# A helical minibinder against the Fusobacterium toxin RelE

A leucine in a surface loop marked the binding site on RelE, an addiction module toxin from Fusobacterium. That loop offered both nonpolar side chains and polar backbone groups, and the strands beside it mixed isoleucines with basic residues.

Target sequence: MKIEFIYSKRADKFFDKHTNLKEEFEKNLISYFKGNRNVDIKSLQGLNIPIYRMRLGTYRIIFTRKNVDIIIIYTVDAGNRGKIYNNIKNIKKNLKF

The 90-residue starting binder: MELKPITDYSYDELIELLEEIIEVYANSPSSDEAAAREVRRLLSTFTRAFIYKIMQIEDEDDPDANEFLEFFDLTMDLADEAIERKRRRQ

Nothing was assayed: every structure and every effect on binding was a model's prediction. Each variant was ranked against the parent sequence, meaning the best design up to that point.

## Along the third helix

Mutant p.Leu69Val was predicted to preserve target binding. In helix 3, the binder's leucine had rested against target Arg60, Val76 and Ala78; the shorter valine kept Arg60 and met Ile73 instead of the others. Either nonpolar side chain seemed adequate, and the starting design remained the parent sequence.

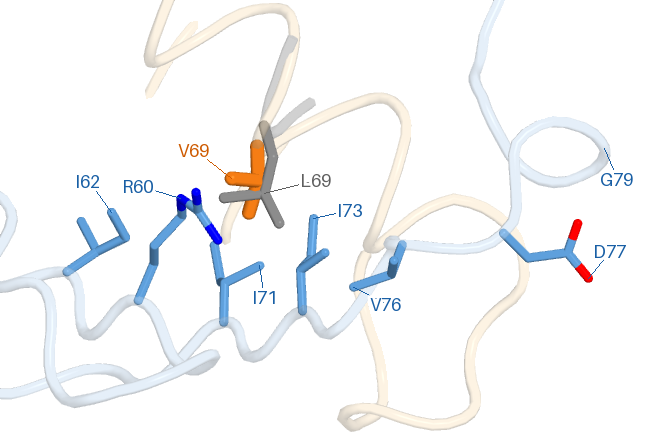
The p.Leu69Val replacement, with the old side chain gray, the new one orange, and target residues including Arg60, Ile73 and Val76 blue. The close-ups each come from a single predicted structure, whose polar contacts are dashed; a bond that most other predictions lack is treated as absent in the text.

With p.Leu78Ile engineered into the binder, the target was expected to find it an essentially unchanged partner. Neither isomer made a lasting target contact from this helix 3 position, and leucine was retained.

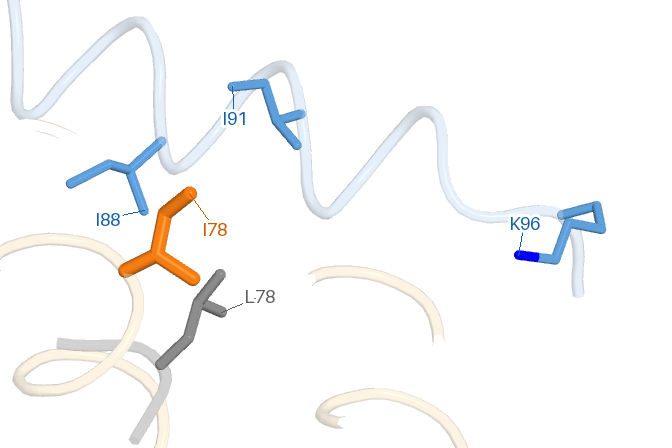
The p.Leu78Ile replacement with target Ile88, Ile91 and Lys96.

In this binder, p.Asp77Tyr reduced predicted binding. The aspartate, also in helix 3, had no consistent partner on the target, and the tyrosine variant could not be placed reliably. The contacts therefore left the loss unexplained, and the replacement was dropped.

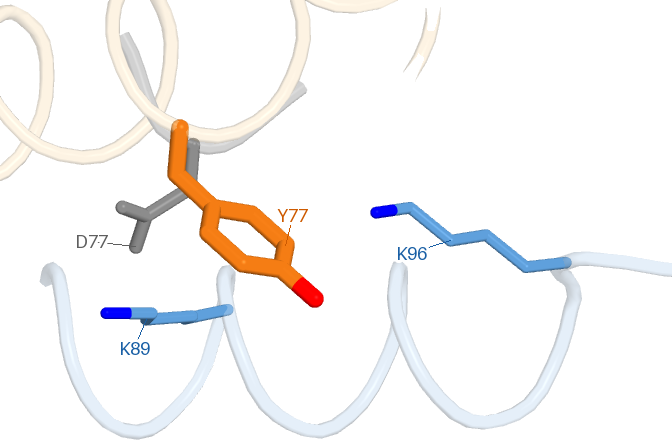
The p.Asp77Tyr variant laid onto the earlier design's pose, with target Lys89 and Lys96.

## The target's leucine loop and the rim of the interface

The p.Leu43Ser variant was predicted to bind far more tightly than the parent sequence. In helix 2, binder Leu43 had leaned on target Ile49. Serine kept that contact, added Asn48 and formed a hydrogen bond to the backbone of Leu47, the loop's distinctive leucine. The binder shifted, bringing its Ile21 and Ile83 against target Leu47 and its Arg40 against Asn48, while its Ala79 left Leu47. A small hydroxyl-bearing side chain probably let the loop settle close while satisfying a backbone polar group. This variant became the parent sequence.

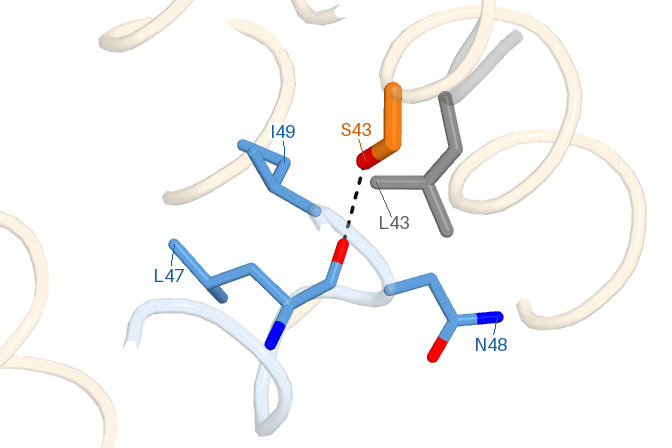
The p.Leu43Ser replacement with target Leu47, Asn48 and Ile49.

Mutant p.Glu58Val left computed binding about the same. From the binder loop between helices 2 and 3, both glutamate and valine only grazed target Arg10, suggesting that the charge contributed little. The replacement was not kept.

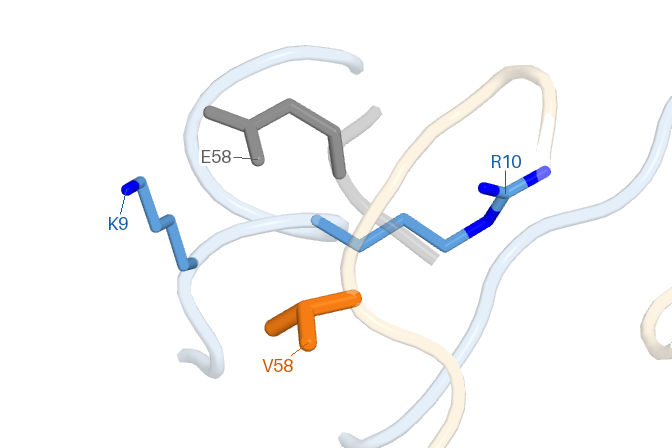
The p.Glu58Val replacement with target Lys9 and Arg10.

Once p.Ser43Asn was introduced, the target was predicted to find the binder a looser partner. Asparagine retained serine's hydrogen bond to the target Leu47 backbone and its contact with Ile49, and it also bonded to the Asn48 backbone. Yet the pose moved, and binder Arg40 lost target Asn48. The larger amide may have cost more in fit than the added hydrogen bond repaid, so serine stayed.

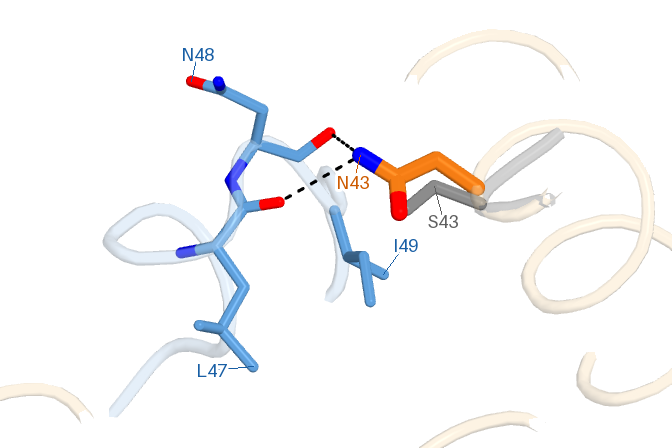
The p.Ser43Asn replacement with target Leu47, Asn48 and Ile49, the old binder laid onto the new pose.

In this binder, p.Glu19Leu did not appreciably alter modelled binding. The helix 1 glutamate had lacked a stable target contact, whereas leucine reached target Leu95 and Phe97. Binder Arg40 meanwhile parted from target Asn48, possibly offsetting the new nonpolar contact. The parent sequence stood.

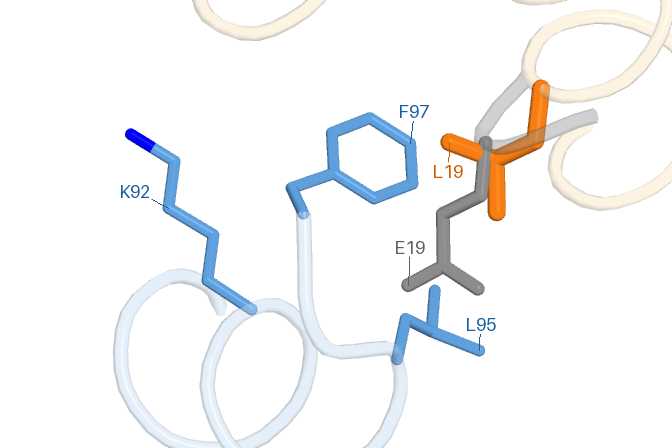
The p.Glu19Leu replacement with target Lys92, Leu95 and Phe97.

The p.Glu58Gln variant was expected to bind about as tightly as the parent sequence. Although the pose changed, the neutral amide merely brushed target Arg10, as glutamate and valine had. This loop position again appeared indifferent to losing its charge, and glutamate remained.

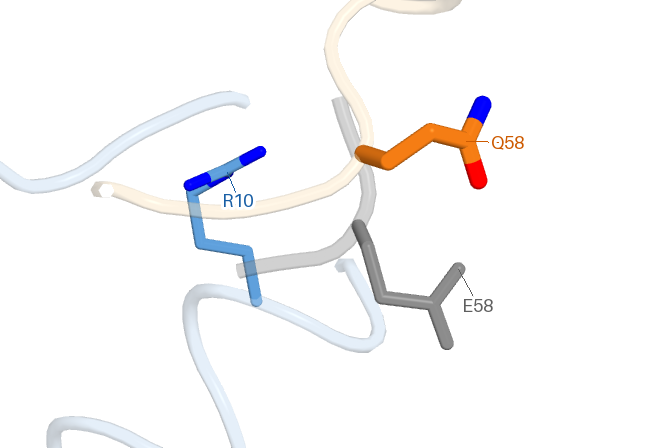
The p.Glu58Gln replacement with target Arg10.

For mutant p.Asn27Ile, predicted binding was preserved. Neither the polar nor the nonpolar side chain engaged the target steadily from this part of helix 1, and the replacement was set aside.

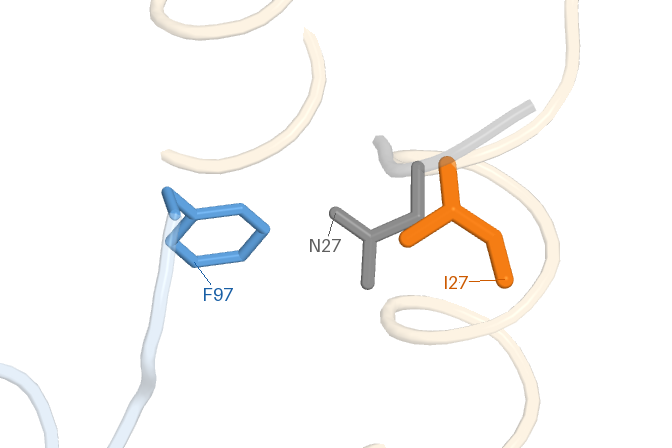
The p.Asn27Ile replacement with target Phe97.

With p.Ser43His built in, the binder was predicted to be a far looser partner. Serine had fitted against target Leu47, Asn48 and Ile49, but no dependable arrangement emerged for histidine. Its ring was plausibly too bulky for the space beside the loop, an inference consistent with the poorer showing of leucine and asparagine. Serine was retained.

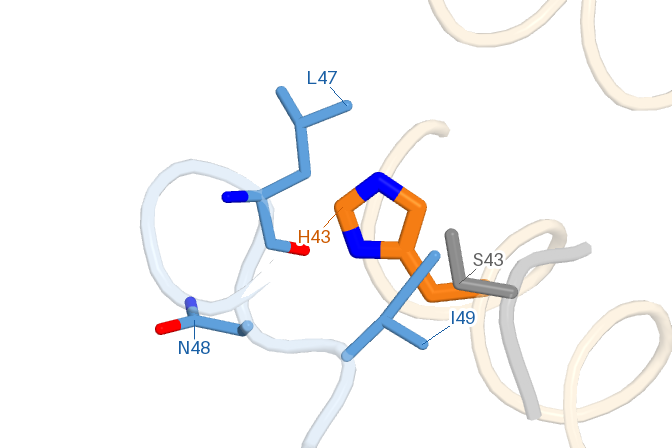
The p.Ser43His replacement with target Leu47, Asn48 and Ile49.

In this binder, p.Glu23Tyr made little difference to computed binding. The aromatic ring, like the glutamate before it, found no regular target partner from helix 1, and it was not carried forward.

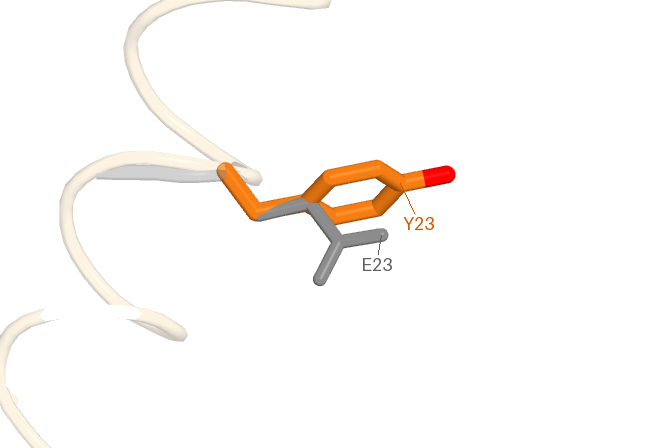
The p.Glu23Tyr replacement, the old binder laid onto the new pose, with no target residue near enough to draw.

The p.Leu74Glu variant bound about as tightly as the parent sequence in the prediction. The helix 3 leucine had touched target Ile88, and glutamate gave up that contact without forming another. The contact seemed dispensable, though leucine stayed.

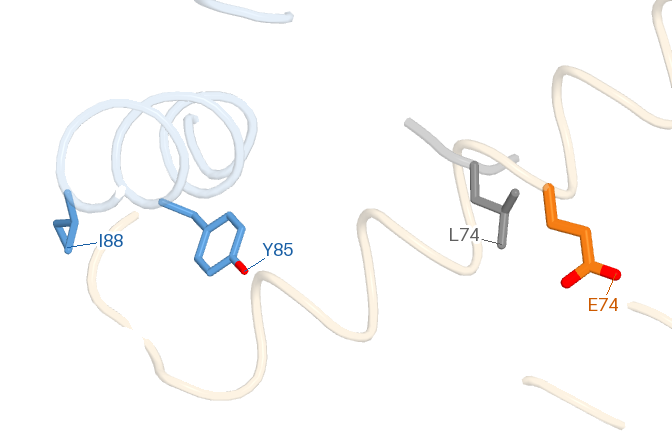
The p.Leu74Glu replacement with target Tyr85 and Ile88.

## The target's strands and their surroundings

Mutant p.Ile51Val was modelled as preserving target binding. The binder's Ile51, in helix 2, had lain against the target's own Ile51. The shorter valine lost that contact, but the binder moved so that its Leu69 met target Val76 and its Leu74 and Leu78 met target Ile91. These gains may have compensated; the parent sequence was unchanged.

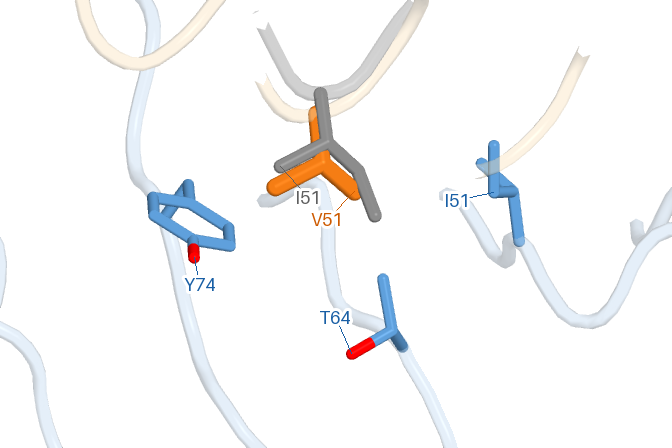
The binder's p.Ile51Val replacement with target Ile51, Thr64 and Tyr74.

Given p.Ile57Phe, the target was expected to find much the same partner. Binder Ile57, in the loop after helix 2, had made a backbone hydrogen bond with target Arg10. In a shifted pose, phenylalanine lay against that arginine instead. The exchange appeared roughly even and was not adopted.

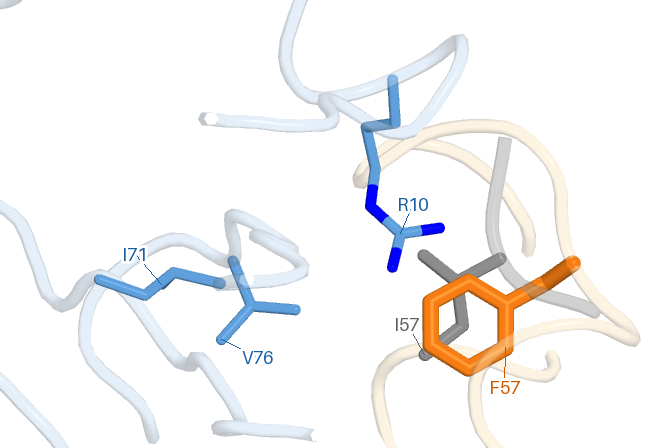
The p.Ile57Phe replacement with target Arg10, Ile71 and Val76.

In this binder, p.Met76Trp reduced predicted binding. The flexible helix 3 methionine had nestled against target Lys42 and Leu44, and tryptophan additionally reached Ser43, Tyr52 and Arg53 of the target. However, the binder was displaced: its own Ser43 lost target Ile49, and its Ile83 lost target Gly46 and Leu47. The rigid indole seemed to gain local contact at the expense of the fit around the leucine loop. Methionine was kept.

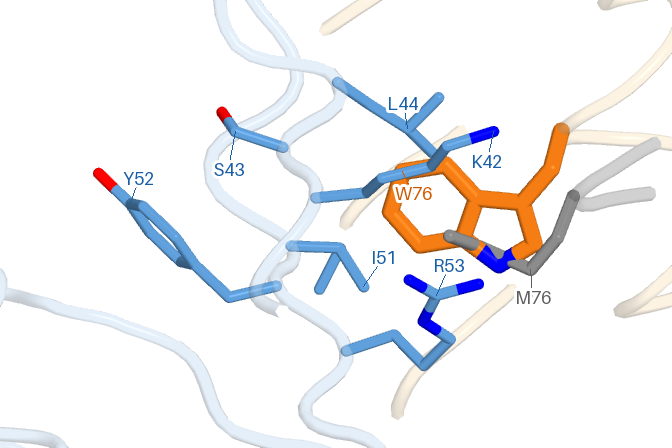
The p.Met76Trp replacement with target residues including Lys42, Leu44, Tyr52 and Arg53.

The p.Asp80Ile variant was predicted to bind more tightly than the parent sequence. One turn further along helix 3, aspartate had touched target Lys42 and formed a salt bridge with it. Isoleucine kept the contact without the charge pair. Elsewhere, binder Met76 gained target Arg53, binder Ile57 settled against target Arg10, and binder Glu70 hydrogen-bonded to the target Asn87 backbone. An exposed salt bridge competes with water, so covering the lysine's hydrocarbon stem may have been worth more. This variant became the parent sequence.

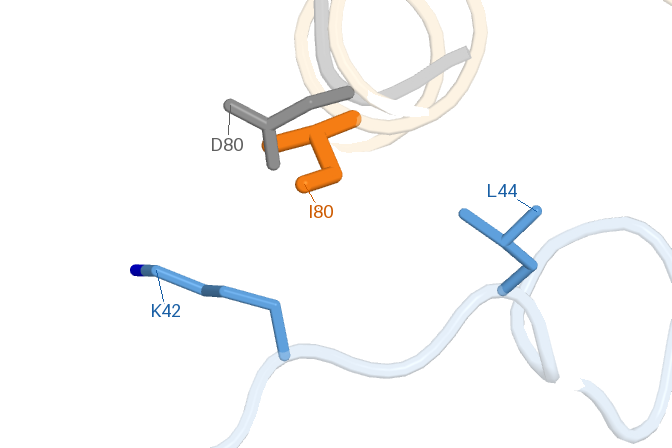
The p.Asp80Ile replacement with target Lys42 and Leu44.

## The target loops flanking the strands

Mutant p.Phe71Arg left predicted binding about level. In helix 3, phenylalanine had only skimmed target Ile88, and arginine similarly skimmed Asn87. As the pose shifted, helix 1 gained contacts with target Leu95 and Lys96, while helix 3 lost contacts with target Arg53, Asp77 and the Asn87 backbone. The changes apparently balanced, and phenylalanine remained.

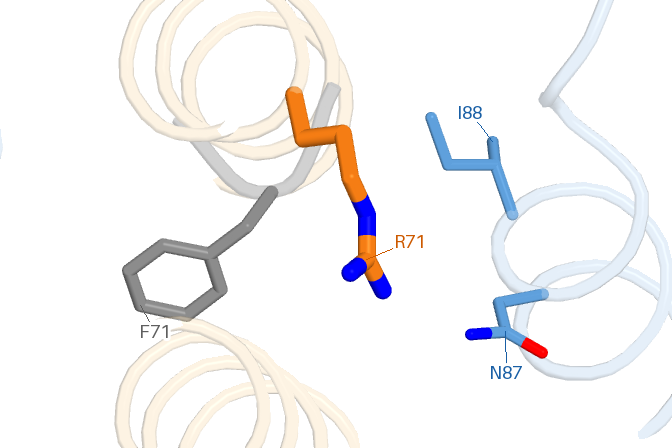
The p.Phe71Arg replacement with target Asn87 and Ile88.

With p.Ile21Phe engineered in, the target was expected to find the binder a looser partner. The helix 1 isoleucine had sat against target Leu47, whereas phenylalanine met Ile49. The binder moved and, among other changes, its Ser43 lost the hydrogen bond to the target Leu47 backbone. The larger ring probably disturbed the seating of the loop, and the replacement was rejected.

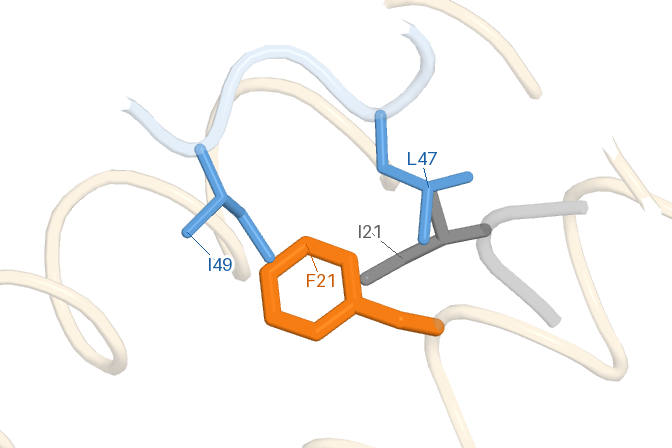
The p.Ile21Phe replacement with target Leu47 and Ile49.

## The whole interface

The best design carried p.Leu43Ser and p.Asp80Ile. It ranked far above the starting binder, and its interface was predicted with confidence.

Final sequence: MELKPITDYSYDELIELLEEIIEVYANSPSSDEAAAREVRRLSSTFTRAFIYKIMQIEDEDDPDANEFLEFFDLTMDLAIEAIERKRRRQ

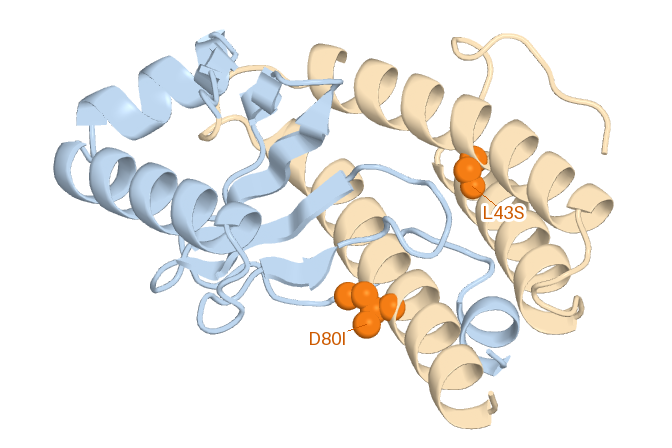
The final complex, with the target pale blue, the binder pale orange and the side chains that differ from the start as orange spheres.

Above all, the predictions favored a close fit around the target's Leu47 loop. Binder position 43 did best with serine, small and able to bond to the loop's backbone, while binder Ile21, Tyr25 and Ile83 surrounded the leucine side chain. Beside target Lys42, the predictions preferred flexible methionine to tryptophan at binder position 76, and nonpolar isoleucine to aspartate at position 80.

In the final model, binder Phe46, Phe50, Ile54, Phe68 and Phe72 formed a nonpolar face over target Ile49, Ile51 and Ile62, although no variant tested them. Binder Asp73 paired with target Arg60, and binder Asp77 now engaged target Lys83 and Tyr85, suggesting that both acids were worth keeping.

Most replacements at the rim changed little. The predictions disfavored leucine, asparagine and especially histidine at binder position 43, along with the aromatic rings tried at positions 21, 76 and 77. They favored side chains sized to leave the target's loop well seated, even over larger ones that touched more of the target.